Substitutions in a nanobody against a 2Fe-2S ferredoxin-type protein

The target was a 2Fe-2S ferredoxin-type domain-containing protein from Pseudomonadota.

Target sequence: MFGFGNDKNKVYKVTIANTGETFEVNGKINLLQAAKNAGIEWPCECKSGGCGTCRAVLKEGKVKELSDFAYTLDGDMLDQGYILACQSSLKSDIVVEVDKNQTSIAQMKKAG

Starting nanobody, numbered sequentially along the chain: EVQLLESGGGEVQPGGSLRLSCAASGFTFSDYYMSWYRQAPGKQREWVSTILPNGGTRYAESVKGRFTISRDNAKNTLYLQMSSLRAEDTAVYYCAKYRRGGEYIPGERIDYWGQGTLVTVKP

Co-folded model of the target and the binder:
Amino acid sequence: MFGFGNDKNKVYKVTIANTGETFEVNGKINLLQAAKNAGIEWPCECKSGGCGTCRAVLKEGKVKELSDFAYTLDGDMLDQGYILACQSSLKSDIVVEVDKNQTSIAQMKKAG
Amino acid sequence: EVQLLESGGGEVQPGGSLRLSCAASGFTFSDYYMSWYRQAPGKQREWVSTILPNGGTRYAESVKGRFTISRDNAKNTLYLQMSSLRAEDTAVYYCAKYRRGGEYIPGERIDYWGQGTLVTVKP
Repeated sequence: MFGFGNDKNKVYKVTIANTGETFEVNGKINLLQAAKNAGIEWPCECKSGGCGTCRAVLKEGKVKELSDFAYTLDGDMLDQGYILACQSSLKSDIVVEVDKNQTSIAQMKKAG
Repeated sequence: EVQLLESGGGEVQPGGSLRLSCAASGFTFSDYYMSWYRQAPGKQREWVSTILPNGGTRYAESVKGRFTISRDNAKNTLYLQMSSLRAEDTAVYYCAKYRRGGEYIPGERIDYWGQGTLVTVKP
């Protein structure tokens, strides 16, 4: 008997509040991969959660954290509501903000 | 039941030092990120410092070089050594326990706060 995995029929809507872009997420893939699958530009470099370039501010909704973000994001960024899109999967419709021009956290620190 | 109890606050002259402690119970202390936050009168609570399970530390720019976070996992105690204190460091200081990895919604990174200990740096 086959177990029919219809988990991938669960569809969530992502709204990027600062750009107005929306897209749907199917299955349990991470937010970065879902954005790429939908043709949405999303800043990324390492895809492993270490560089912070995929960061976005979660305004509404719920995500599953696939790693401990505090290894990459400091406390003030965590307080602002930052998540790492490459290390987050959706648990609801979400609203995010993403700066399409952001760079890695290491490059951001070099600017100072 | 998780409990966080801060101590060590008090009045100090500018340039002085204080050491804050946070006694933790009700969870496996060594597994968790622990933080200090502070709230000055009329201001929002702000992050001060975090210490990771592996001992790595992070500091707000305003306290770098003056404050040192540490932990003693055998005693389930978090510390903040404050030196070169300034009037702008006057605040209630809070110990904070991170929620371990899982589900996140906005505003739910810290799952428990202590009651706070007051630090007053006299003018």

All structures and binding outcomes described here were computed, and none was measured.

Variant 1. Under E103D+I105T, the predicted affinity fell. In the parent's CDR3, Glu103 formed salt bridges with target Lys62 and Lys91, and Ile105 lay against that same Lys62. Aspartate kept the charge on a shorter arm, while threonine offered less nonpolar surface. The variant could not be placed reliably on the target, so the cause stayed unclear, and the starting design remained the parent.

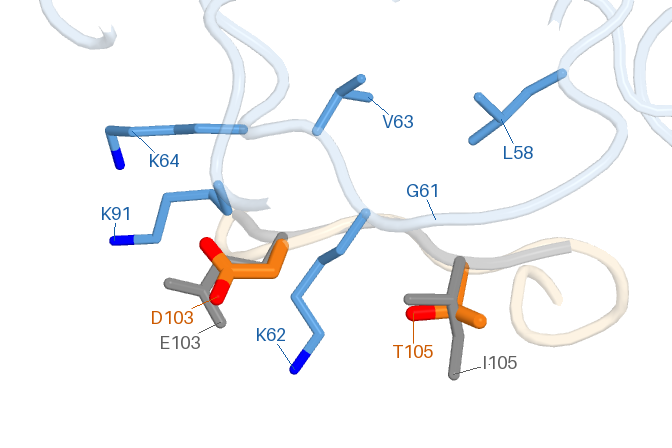
E103D+I105T beside target Lys62 and Lys91, with old side chains in gray, new ones in orange and target residues in blue. Each close-up shows one of several predicted models, with close polar atoms joined by dashes; only those that persist from model to model count as bonds in the text.

Variant 2. After G102S+I105S, the binder was predicted to hold the target more loosely than the parent did. Binder Gly102 had made a main-chain hydrogen bond with target Glu65. No dependable pose emerged, but serine may have restricted the backbone at 102 or supplied too little surface at 105 to cover target Lys62.

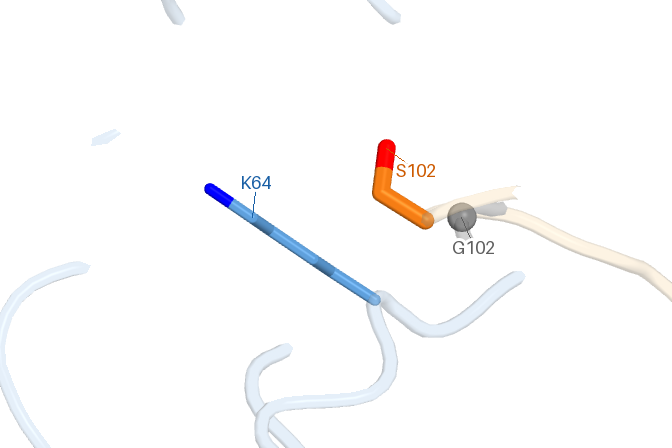
G102S near target Lys64.

Variant 3. R58S+Y104L was a computed step back from the parent. Arg58 in CDR2 had hydrogen-bonded to the backbone of target Tyr71 and leaned on target Asp74, while binder Tyr104 lay across target Leu58, Val63, Glu65 and Ile83. Both replacements were smaller and could have left gaps, though the new complex was too uncertain to show this.

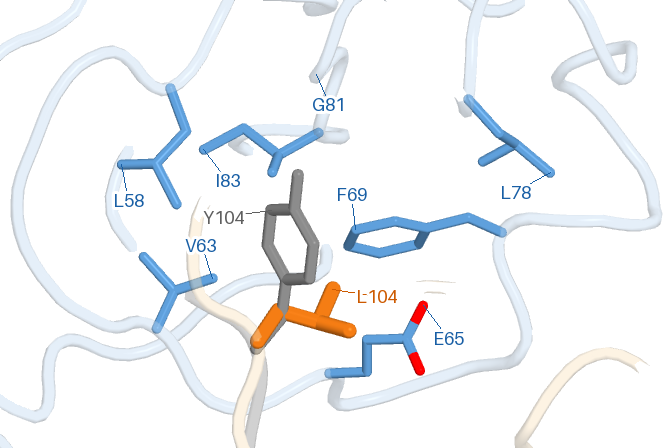
Y104L among target Leu58, Val63, Glu65 and Ile83.

Variant 4. G102N+R109I greatly weakened predicted binding and left no trustworthy pose. In the parent, Arg109 of CDR3 paired with target Glu65 and donated hydrogen bonds to the target backbone at Leu78 and Tyr82. An isoleucine side chain could do neither, and asparagine removed glycine's flexibility at 102. Either change might have accounted for the loss.

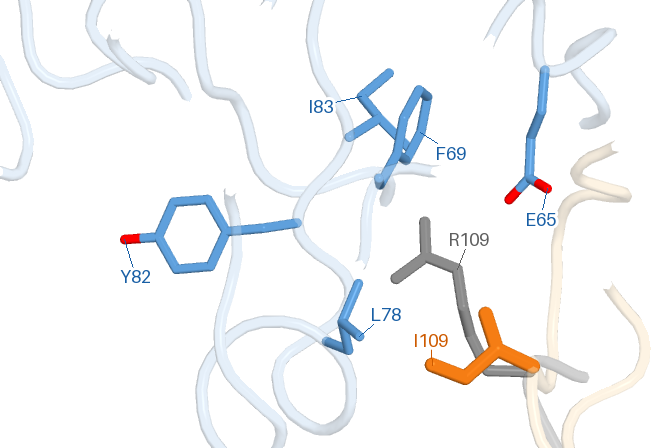
R109I laid onto the parent's pose, near target Glu65, Leu78 and Tyr82.

Variant 5. Predicted affinity following G102S+E103D turned out lower. These neighbouring binder positions had supplied the main-chain bond to target Glu65 and the salt bridges to target Lys62 and Lys91. The new contacts could not be established, and because each substitution had appeared only in pairs, their effects remained entangled.

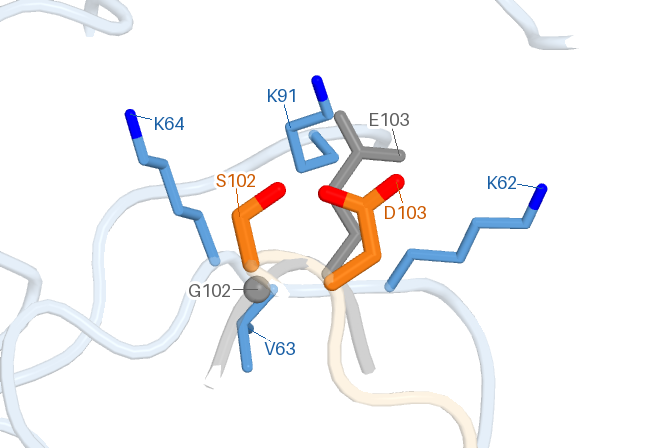
G102S+E103D near target Lys62, Lys64 and Lys91.

Variant 6. Under E103W+I105W, the modelled affinity moved downward. Bulky indoles replaced the binder side chains that had flanked target Lys62, and the negative charge facing the target's lysines disappeared. Tryptophan can stack against lysine, but no convincing arrangement was found here. Crowding or the lost charge pairing may have been responsible.

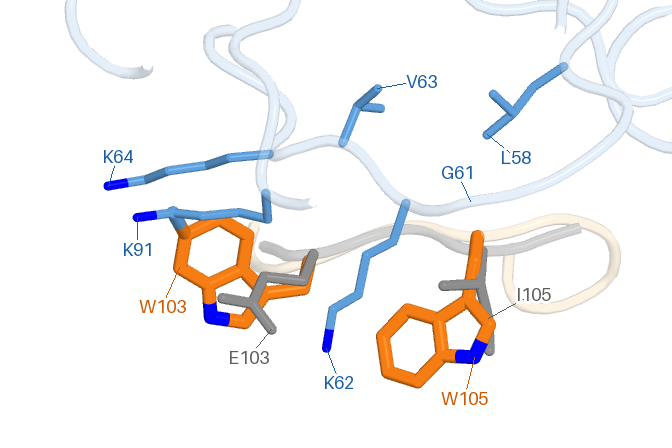
E103W+I105W around target Lys62, with target Leu58 and Lys91.

Variant 7. After N54F+I105D, the expected grip on the target was looser than the parent's. Asn54 in CDR2 had only grazed target Tyr71, whereas binder Ile105 had rested on target Lys62. An aromatic ring near a tyrosine and an acid near a lysine were both chemically plausible, yet the variant had no well-defined pose in which to examine either.

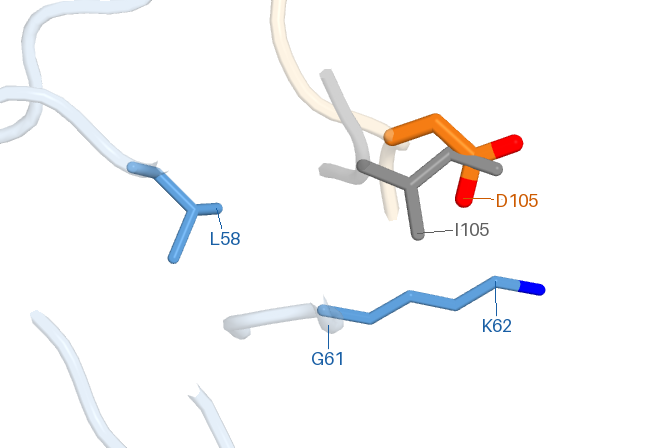
I105D near target Leu58, Gly61 and Lys62.

Variant 8. Y33H+E103D was a large predicted improvement and became the parent. Tyr33 in CDR1 had touched target Asp68 and Ala70. Histidine kept those contacts, added a hydrogen bond to that aspartate and reached target Tyr71. Binder Asp103 still lay against target Lys62 and Lys91 but formed a salt bridge only with the former. Elsewhere, binder Arg58 no longer sat near the like charge of target Lys109, binder Gly102 lost its main-chain bond, and binder Pro106 left target Lys59. The compact, polar imidazole offered an attractive explanation, particularly since E103D had appeared in poorer variants, but Y33H was not tested alone.

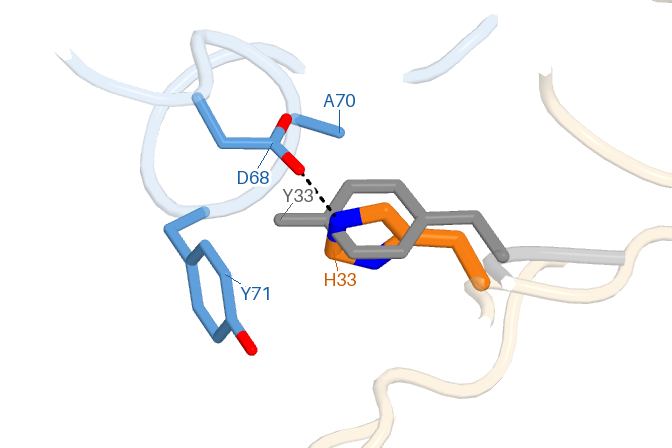
Y33H beside target Asp68, Ala70 and Tyr71.

Variant 9. H33K+Y104I had essentially no effect on predicted binding and was not kept. Binder Lys33 exchanged the hydrogen bond to target Asp68 for a salt bridge and lost target Tyr71, which binder Asn54 picked up. Binder Ile104 retained the main-chain bond to target Val63 but gave up tyrosine's contacts with target Phe69 and Ile83 and its bonds to the target backbone at Leu78 and Tyr82. Gains and losses may have cancelled.

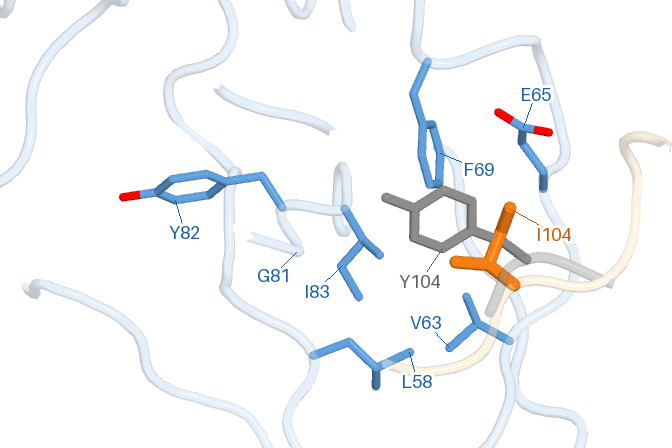
Y104I among target Val63, Glu65, Phe69 and Ile83.

Variant 10. Computed affinity following I105E+P106L was about unchanged, so the parent stayed. Binder Glu105 lay against target Lys62 as isoleucine had, without forming a salt bridge. Binder Pro106 had sat on target Leu58 and Gly81, which leucine merely brushed, while binder Gly102 regained its bond to target Glu65. This stretch of CDR3 appeared fairly tolerant.

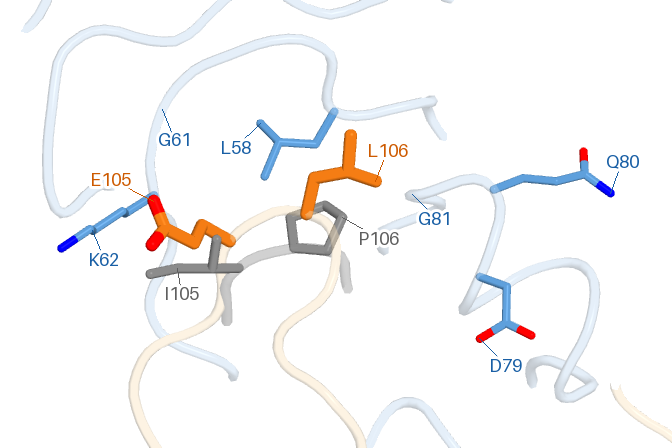
I105E+P106L near target Leu58, Lys62 and Gly81.

Variant 11. Under P53M+Y104F, the predicted affinity rose, and both substitutions were carried forward. Met53 in CDR2 only skimmed target Asp68 and Tyr71, much as proline had skimmed the latter. Binder Phe104 kept the main-chain bond to target Val63, but tyrosine's other hydrogen bonds and steady packing were gone. Binder Leu52 gained contact with target Ala70 and binder Asn54 with target Tyr71, while the binder's His33 and Tyr98 lost some packing. These contacts did not clearly explain the gain.

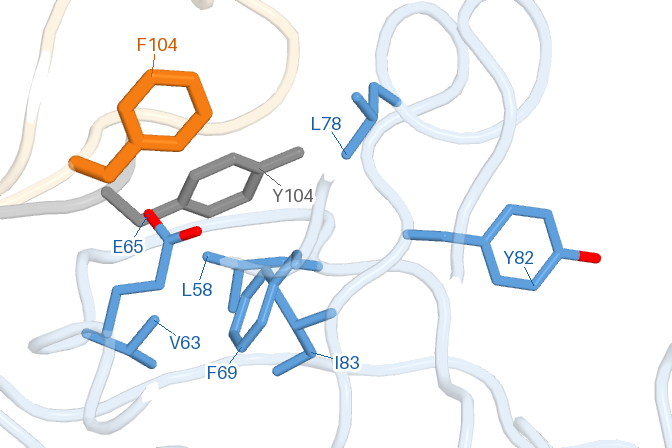
Y104F among target Val63, Phe69, Leu78 and Ile83.

Variant 12. After D103G+R109W, the binder was predicted to hold on far more loosely than the parent, with no reliable placement. In this parent, Asp103 paired with target Lys91 and Arg109 with target Glu65. Removing those charges together, while adding a flexible glycine and a bulky ring, may have unseated CDR3.

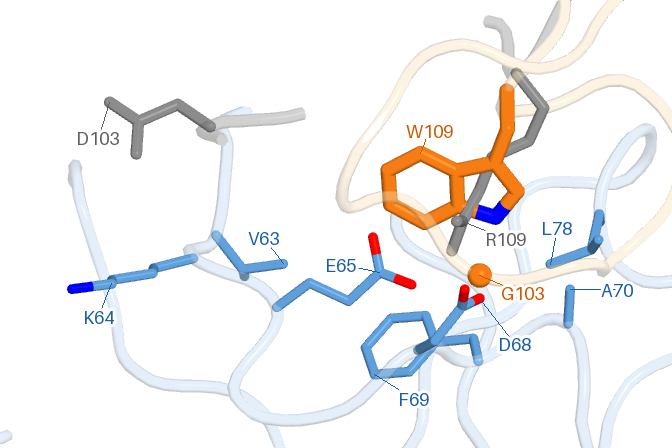
D103G+R109W laid onto the parent's pose, near target Lys64, Glu65, Phe69 and Leu78.

Variant 13. E108Y+R109W brought no real predicted change from the parent and was set aside. Binder position 108 made no lasting target contact as either residue. Binder Trp109 lost the salt bridge to target Glu65 but spread over target Gly75, Leu78 and Asp79, suggesting that packing could stand in for charge pairing. That cast suspicion on D103G in the previous variant, although compensation by E108Y here could not be excluded.

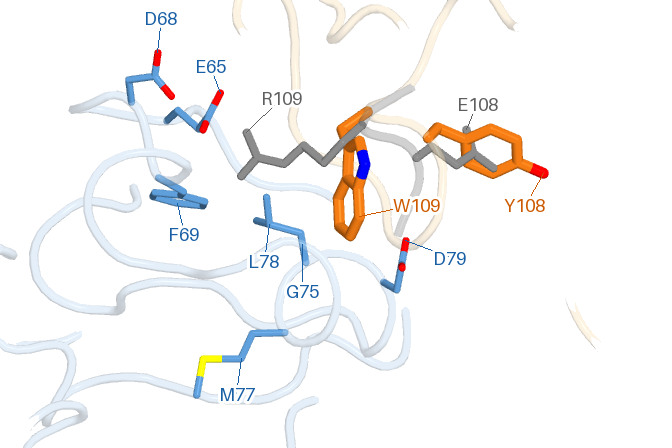
E108Y+R109W with target Glu65, Gly75, Leu78 and Asp79.

Variant 14. N54L+R109Y sharply weakened modelled binding. Binder Asn54 had rested against target Tyr71, and binder Arg109 had engaged target Glu65 and Leu78. No credible pose showed what replaced these contacts. Since tryptophan had been accommodated at 109, losing the arginine seemed an insufficient explanation, and either tyrosine's particular fit or a nonpolar residue at 54 may have mattered.

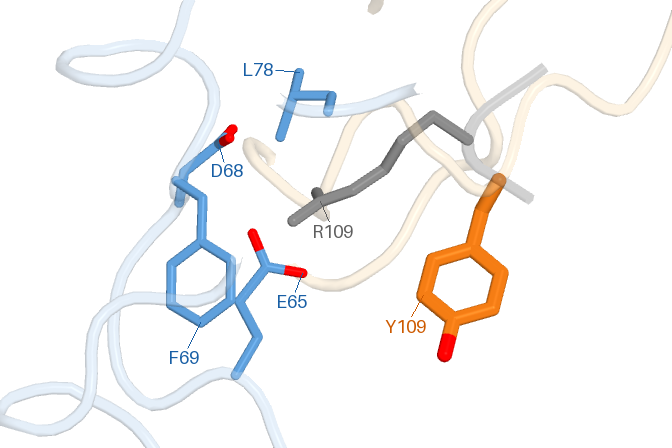
R109Y laid onto the parent's pose, near target Glu65, Phe69 and Leu78.

Variant 15. Predicted affinity following L52M+Y98S turned out much lower. Leu52 in CDR2 had covered target Ala70 and Tyr71, and Tyr98 in CDR3 had met target Leu78. The variant's position was uncertain, but a more flexible chain at 52 and the loss of the ring at 98 plausibly eroded this hydrophobic packing.

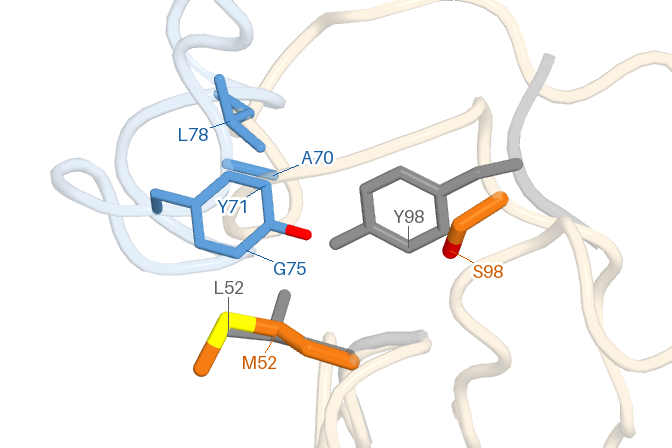
L52M+Y98S laid onto the parent's pose, near target Ala70, Tyr71 and Leu78.

Variant 16. Under R58Q+R109L, the computed affinity moved upward, and the pair was kept. Binder Gln58 stayed against target Asp74 without arginine's salt bridge, and its hydrogen bond went to the backbone of target Ala70 instead of Tyr71. Binder Leu109 gave up the salt bridge to target Glu65 but still met target Leu78. Binder His33 regained packing against target Asp68, and binder Tyr98 shifted from target Leu78 to Ala70. Neutral side chains may have cost less to bury than the arginines, though neither substitution could be credited separately.

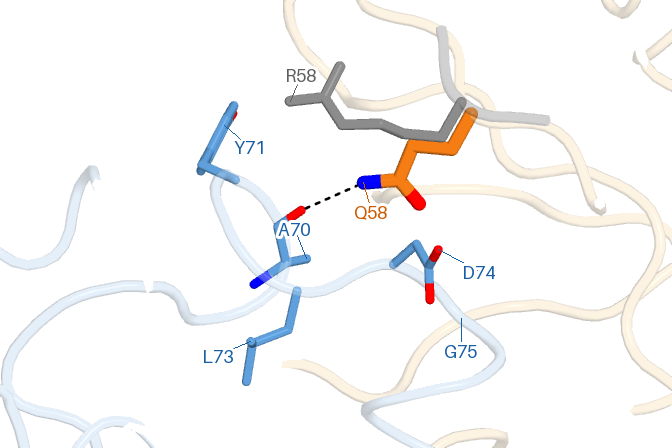
R58Q beside target Ala70, Tyr71 and Asp74.

Variant 16 was the best design overall. It carried Y33H+P53M+R58Q+E103D+Y104F+R109L, had a confidently modelled interface and was predicted to bind far better than the starting nanobody.

Final sequence: EVQLLESGGGEVQPGGSLRLSCAASGFTFSDYHMSWYRQAPGKQREWVSTILMNGGTQYAESVKGRFTISRDNAKNTLYLQMSSLRAEDTAVYYCAKYRRGGDFIPGELIDYWGQGTLVTVKP

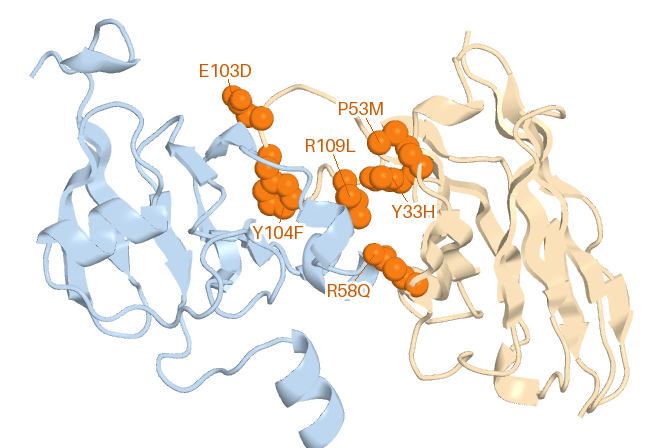
The whole final complex, with the target in pale blue, the binder in pale orange and side chains that differ from the start as orange spheres.

Along the target surface from Asp68 to Asp79, the predictions favored a hydrogen-bond donor at binder position 33 facing target Asp68, with histidine retained and lysine tolerated in one pairing. They favored binder Leu52, Asn54 and Tyr98 around target Ala70 and Tyr71, a neutral glutamine at 58 reaching the target backbone, and leucine at 109 against target Leu78. Framework Tyr37 bonded to target Asp79, and framework Trp47 covered target Asp74 to Asp76, though neither was varied.

At the target's Val63 strand, the predictions favored a main-chain bond from binder position 104, whose phenylalanine finally lay among target Leu58, Val63, Phe69 and Ile83, together with an acid at 103 beside target Lys62 and Lys91. They disfavored variants that removed this acid, replaced binder Gly102, made position 54 hydrophobic or cut position 58 or 98 down to serine. Nor did every hydrophobic residue serve at 109, where isoleucine and tyrosine accompanied large predicted losses. Because all substitutions came in pairs, each of these preferences remained an inference.